# Shaping a nanobody against a bacterial cold shock protein

A lone tryptophan sits on the β-sheet of this bacterial cold shock protein of the CspA family. Beside it lies a patch of other aromatic rings, bordered by lysines and a basic loop.

Target sequence: MATGKVKWFNTQKGYGFIVNDDDSKEIFVHFKDVEGGANAIRENDNVEFNIEEGRKGLQATNVKKA

Starting nanobody: EVQLVESGGGLVQPGGSLRLSCAASGFTPGFYADSWVRQAPGKGLEWIGRIFDPDYTDYNPSLKSLVTISRDNSKNTLYLQMNSLRAEDTATYYCARELISPSSPYGGIIIWGQGTTVTVSS

Structure prediction before any mutation:
Amino acid sequence: MATGKVKWFNTQKGYGFIVNDDDSKEIFVHFKDVEGGANAIRENDNVEFNIEEGRKGLQATNVKKA
Amino acid sequence: EVQLVESGGGLVQPGGSLRLSCAASGFTPGFYADSWVRQAPGKGLEWIGRIFDPDYTDYNPSLKSLVTISRDNSKNTLYLQMNSLRAEDTATYYCARELISPSSPYGGIIIWGQGTTVTVSS
């Protein structure tokens, strides 16, 4: 389980990026992977999440506001 | 270096169905969203819908009942299925790929195909 801070989340597009606390990497997040959906997180929120590696890069899953 | 090529356009009768393809060549690093957009003769661009990996799709509400967007990852190909076609669906159909960047929250670079023309007529 990782922690980070939402860099931005665009609610109309349904995705954004989280900055990982451990290594400052920018981790993609889609609203389908956010507990509570697109309106549950916003820029500067602290979040908990898992990181999964896929063909397109690192993606956050099980994202919830901390 | 990424190129999008649409195909499958042509003449179709009213009430018919048609599947358009958008083949992507080259590698697109990172995350992106793919869209279908159309332009009827003498009209502006009309956004049809968007597909995001792995299976999320988002449609123009006015077109939602007429279209289905899908993807075949093994062929790097995007599809637009259109049903119950009418003369008003006559247009040039484009696919577009928006590159998603951590530094561009409101939009990134968009790569466009050249379009494929659909004519719905008796």

All structures and effects described here come from computer prediction, and none has been tested in the laboratory. Each candidate adds substitutions to the reference, the best binder so far, and is compared with it. Numbering runs sequentially along each chain, without an antibody scheme; CDR1, CDR2 and CDR3 are the nanobody's binding loops.

## The basic loop and the aromatic patch

G30W/Y32E/D53Q is expected to hurt. In CDR1, E32 replaces tyrosine packing against target K56 with salt bridges to target R55 and K56, while W30 stays as peripheral as the glycine. In CDR2, Q53 loses the aspartate's packing on that lysine. Matching charges may not repay the lost packing, though the three effects cannot be separated.

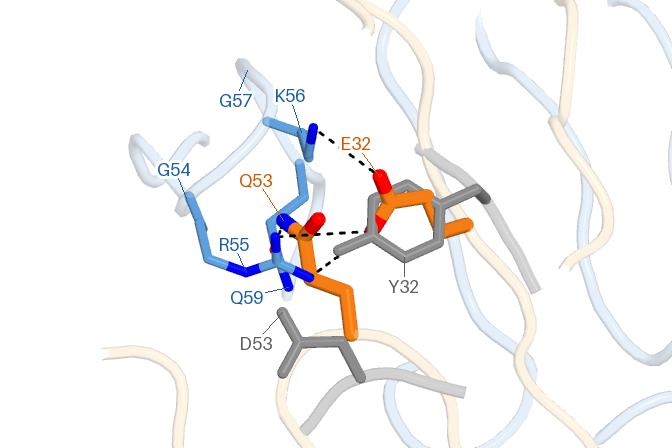
D53Q and Y32E beside target R55, K56 and Q59, with old side chains gray, new ones orange and target residues blue. Each close-up shows one of several predicted models, with close polar atoms joined by dashes; only those that persist from model to model count as bonds in the text.

For G30D/P102I, the predicted effect is strongly negative. In the reference, CDR3 residue P102 rests against target F17 and E26, and its backbone hydrogen-bonds to target K7 and W8; binder G30 only grazes the basic loop. The candidate cannot be placed reliably. Proline's ring restricts the backbone, so its loss may unsettle those bonds.

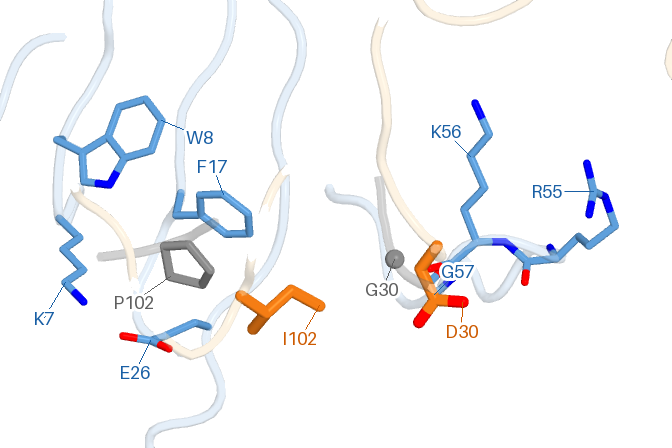
P102I and G30D laid onto the reference pose, with target K7, W8, F17, E26 and K56.

Y56V/S103I is expected to hurt. Y56 in CDR2 lies against target H30 and F31, whereas valine meets target H30 and K32. Binder position 103 remains marginal with either side chain, so losing the contact between aromatic rings is a plausible cause.

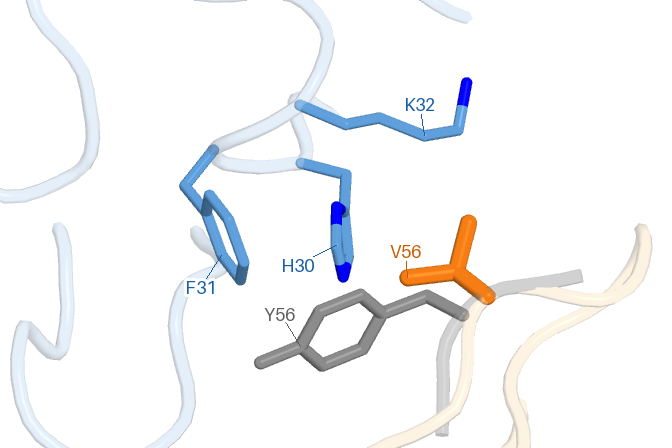
Y56V with target H30, F31 and K32.

G30Y/D53W/I100V has a negative predicted effect and yields no dependable pose. In the reference, CDR3 residue I100 covers target Y15, F17 and F28, and binder G30 and D53 lie by target K56. Two bulky rings might crowd that lysine, or the shorter valine might cover the patch less well.

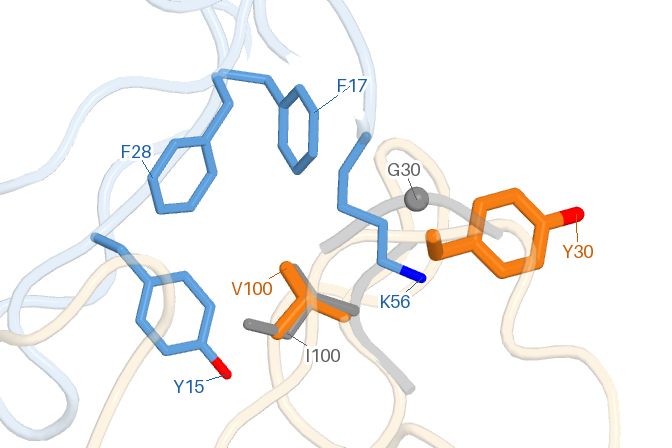
I100V and G30Y with target Y15, F17, F28 and K56.

## The tryptophan and the edges of the patch

G30E/P105A is expected to hurt. In CDR3, alanine preserves proline's packing on target W8 and its backbone hydrogen bond to target N10, while binder E30 finds no salt bridge. Elsewhere, binder F31 trades target K56 and G57 for F17, and binder I100 loses target F28, suggesting a shift in how the loops sit.

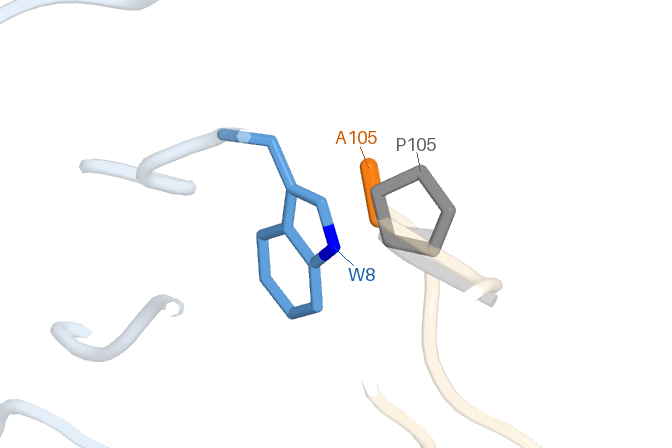
P105A beside target W8.

The predicted effect of F52Y/Y106L is neutral, so the reference stays. F52 in CDR2 contacts target F28 and H30; tyrosine contacts target Y15 and H30 and hydrogen-bonds to the backbone of target K13. Binder position 106 remains peripheral. Binder T28 and Y32 also gain hydrogen bonds to the basic loop, a reminder that extra bonds need not improve a design.

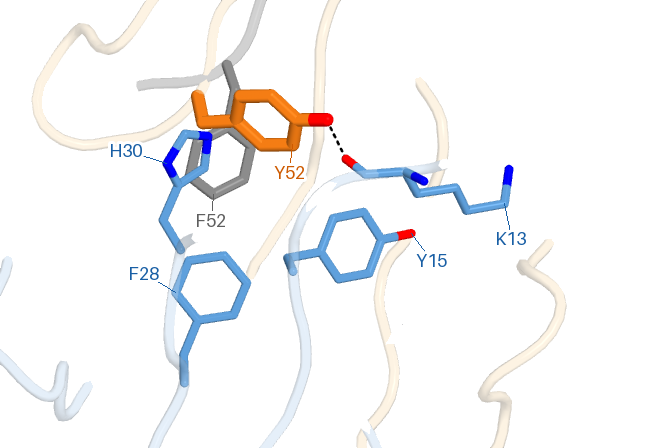
F52Y among target K13, Y15, F28 and H30.

F31V/Y106R is expected to make little difference and is not kept. Binder F31 spans target F28, K56, G57 and Q59, of which valine retains only F28; binder R106 hardly reaches the target. New contacts from binder D53 to the basic loop and from binder P54 to target Q59 may compensate.

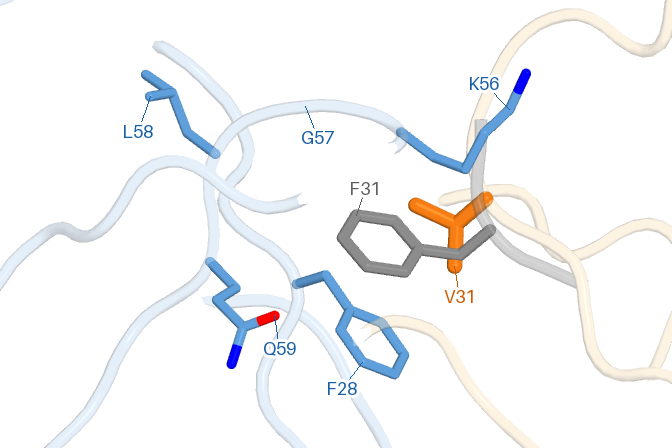
F31V with target F28, K56, G57, L58 and Q59.

With G30Y/P105D, the predicted effect is negative. Binder D105 still lies on target W8 but loses the backbone hydrogen bond to target N10, and binder Y30 adds no firm contact. A carboxylate prefers water, and probably suits the tryptophan less well than proline's nonpolar ring.

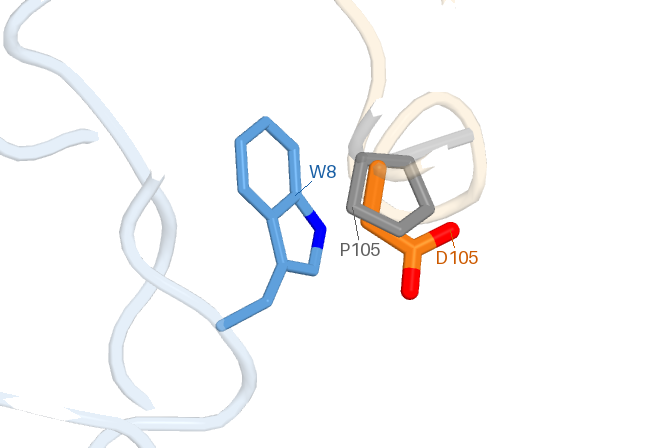
P105D beside target W8.

## Along CDR3

E98L/G107Q is expected to hurt. Leucine cannot form the salt bridge that binder E98 makes with target K13, and binder Q107 loses glycine's faint contact with that lysine. Binder I100 also leaves target F28, while framework R71 of the binder approaches the similarly charged target K56. Poorer charge matching may contribute.

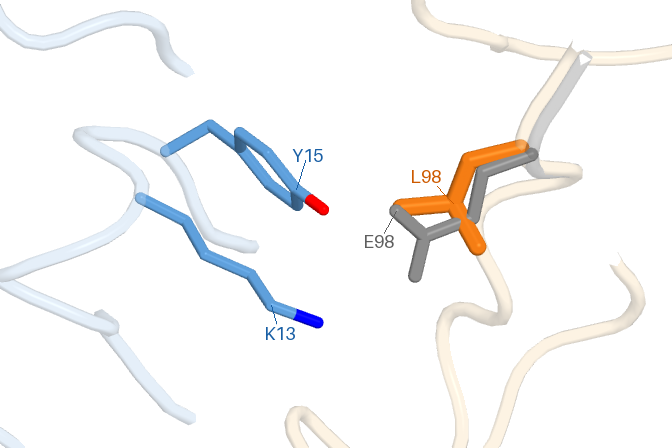
E98L with target K13 and Y15.

S101T/Y106N is expected to help, and this candidate becomes the reference. Both before and after, binder position 101 only brushes target W8 and F17, and position 106 only brushes target N10 and K13. The contacts do not explain the gain.

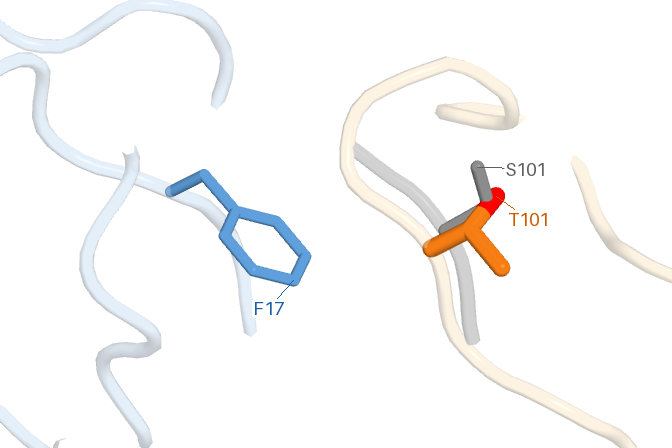
S101T beside target F17.

The predicted effect of Y32E/I100V is negative. Binder E32 again exchanges packing for salt bridges to target R55 and K56, and further polar contacts appear elsewhere. Binder V100 reaches the same aromatic rings as isoleucine, but with one carbon fewer it may fit them less snugly. Either substitution could be responsible.

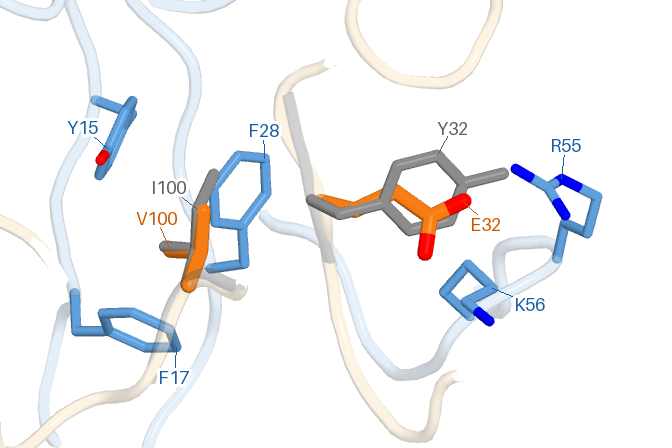
I100V and Y32E with target Y15, F17, F28, R55 and K56.

F31D/P102S/N106P is expected to hurt badly, and no reliable pose emerges. It puts a charge where binder F31 packs against target F28 and the stretch from K56 to Q59, and removes the proline that rests on target F17. The new proline at peripheral position 106 could also distort CDR3.

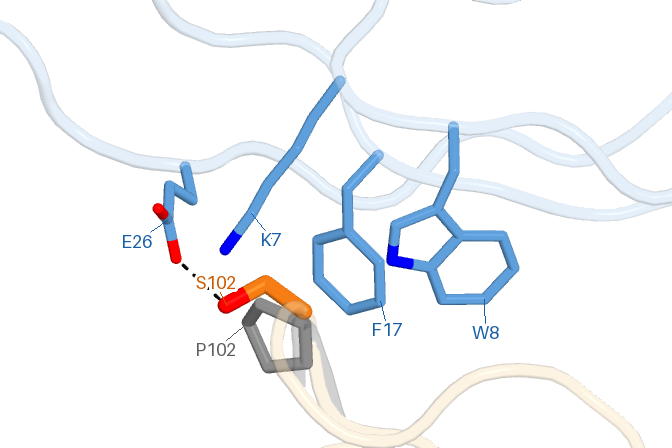
P102S with target K7, W8, F17 and E26.

## CDR2 and the charged rim

F52V/P54D/S103D has a positive predicted effect, and all three substitutions carry forward. Binder positions 54 and 103 have no stable contacts beforehand; now D54 forms salt bridges with target R55 and K56, and D103 with target K7, despite the nearby negative charge of target E26. Binder V52 keeps target H30 and swaps F28 for Y15, while binder D53 picks up target F28 and Q59. Unlike Y32E, these acids add charge pairs without replacing a packed side chain, which may explain the gain.

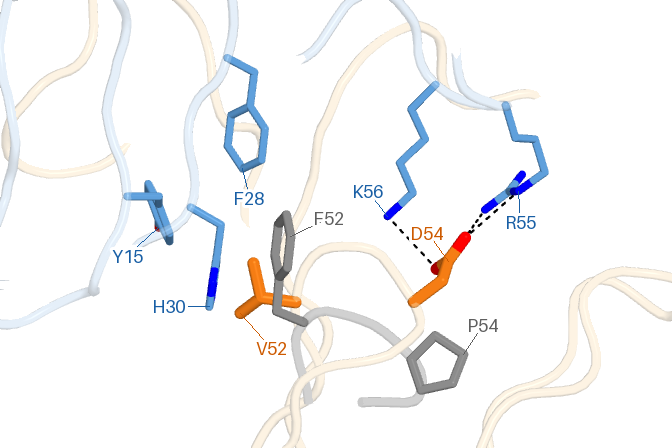
F52V and P54D with target Y15, F28, H30, R55 and K56.

For D55N/E98P/T101Q, the predicted effect is large and negative, leaving the pose uncertain. Binder D55 and T101 touch the target only lightly in the reference, whereas E98 pairs with target K13. Proline removes both that charge and a backbone hydrogen-bond donor, possibly disrupting the base of CDR3.

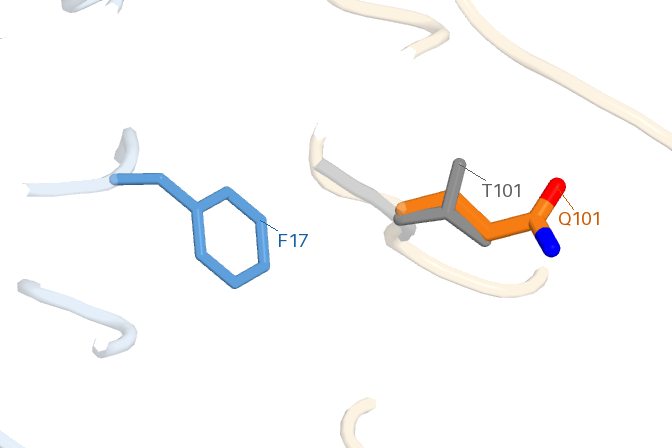
T101Q beside target F17.

## Where CDR1 and CDR3 meet the target

F31L/P102Y/P105W is expected to hurt severely. The reference lays its compact prolines, P102 and P105, against target F17 and W8, and its F31 against target F28. Large aromatics in place of the prolines may crowd the surface and loosen the loop, although there is no trustworthy pose to confirm this.

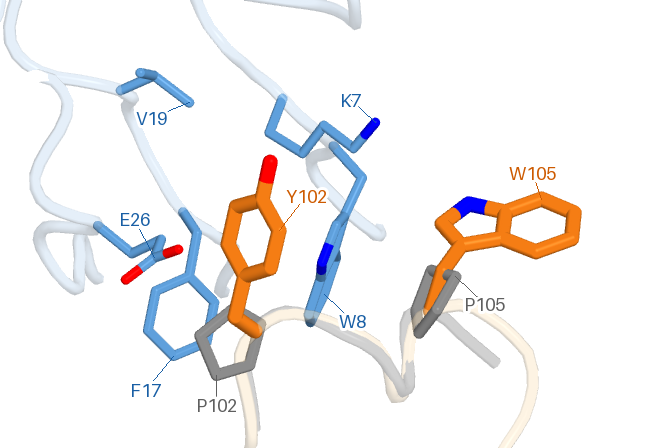
P102Y and P105W with target K7, W8, F17, V19 and E26.

F31L/D54F/D103G has a negative predicted effect. Binder F54 and G103 give up the salt bridges to target R55, K56 and K7, leaving only glancing contacts. Binder L31 keeps target F28 and K56 but loses G57, L58 and Q59. This fits a useful role for the aspartates, though reduced packing may also matter.

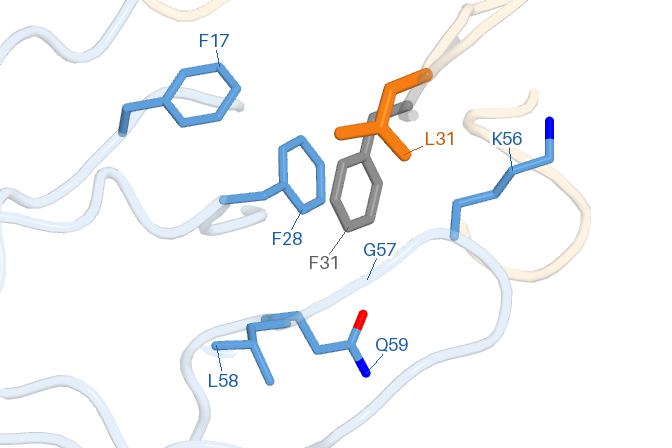
F31L with target F17, F28, K56, G57, L58 and Q59.

I100D/T101F/P105L is expected to hurt greatly, and the binder's placement becomes unreliable. Aspartate replaces the isoleucine covering target Y15, F17 and F28, where burying a charge is probably costly. Added bulk at binder position 101 and loss of the proline on target W8 may compound the damage.

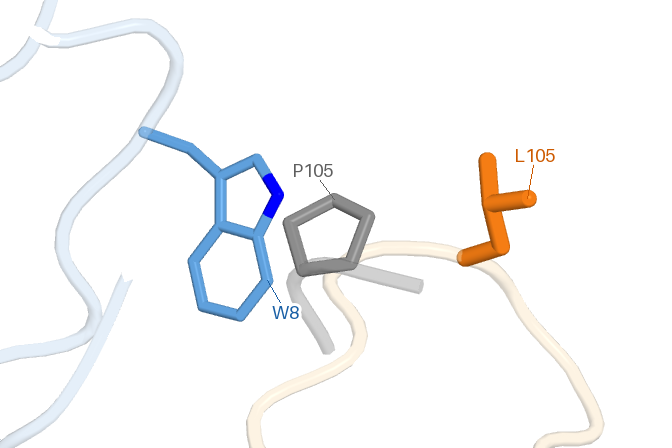
P105L laid onto the reference pose, beside target W8.

P29S/L99E is expected to help and becomes the reference. In CDR1, S29 lightly touches target R55 and K56, where proline has no steady contact. Binder position 99 makes no lasting contact as either residue, and binder Y32 loses its hydrogen bond and packing with the basic loop. The contacts offer no clear explanation; a more flexible CDR1 or added negative charge facing a basic site might contribute.

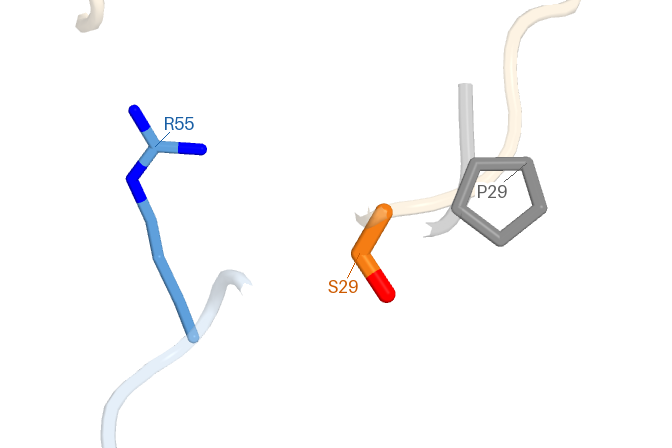
P29S beside target R55.

## The whole interface

The best design overall carries P29S/F52V/P54D/L99E/S101T/S103D/Y106N. Relative to the start, the predicted effect is strongly positive, and the interface is modelled with confidence.

Final nanobody: EVQLVESGGGLVQPGGSLRLSCAASGFTSGFYADSWVRQAPGKGLEWIGRIVDDDYTDYNPSLKSLVTISRDNSKNTLYLQMNSLRAEDTATYYCAREEITPDSPNGGIIIWGQGTTVTVSS

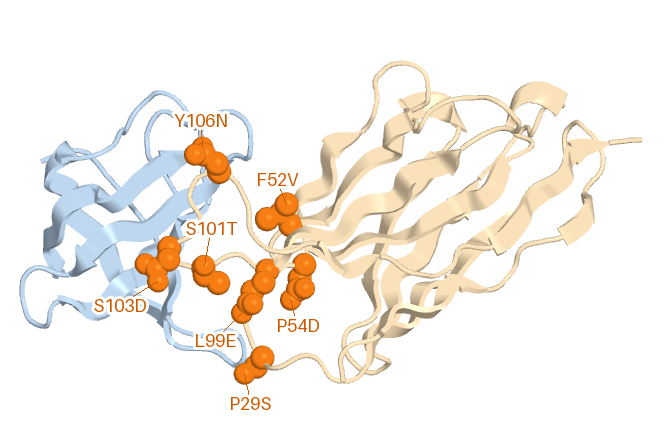
The final complex, with the target pale blue, the binder pale orange and side chains that differ from the start as orange spheres.

Over the aromatic patch, the predictions favor compact, nonpolar CDR3 side chains: I100 on target Y15, F17 and F28, P102 on target F17, and P105 on target W8, with both prolines also making backbone hydrogen bonds. Every candidate that changes one of these fares worse, though always alongside other substitutions. Binder F31 and Y56 add aromatic packing on target F28 and F31, respectively. Binder positions 31 and 52 appear more adaptable, each accepting valine in one combination.

Around the rim, the predictions favor acids. In the final model, binder E98 pairs with target K13, binder D103 with target K7, binder D54 with target R55 and K56, and binder D53 with target K32 and K56. Binder R50 adds a hydrogen bond to the backbone of target K13, and small polar residues suit peripheral binder positions 29, 101 and 106.

The predictions discourage charge or extra bulk at binder positions 100, 102 and 105, removal of the salt-bridging acids, and the tested combinations that replace binder G30 or include Y32E. They favor keeping the CDR3 packing intact and adding negative charge at otherwise idle positions within reach of the target's basic residues.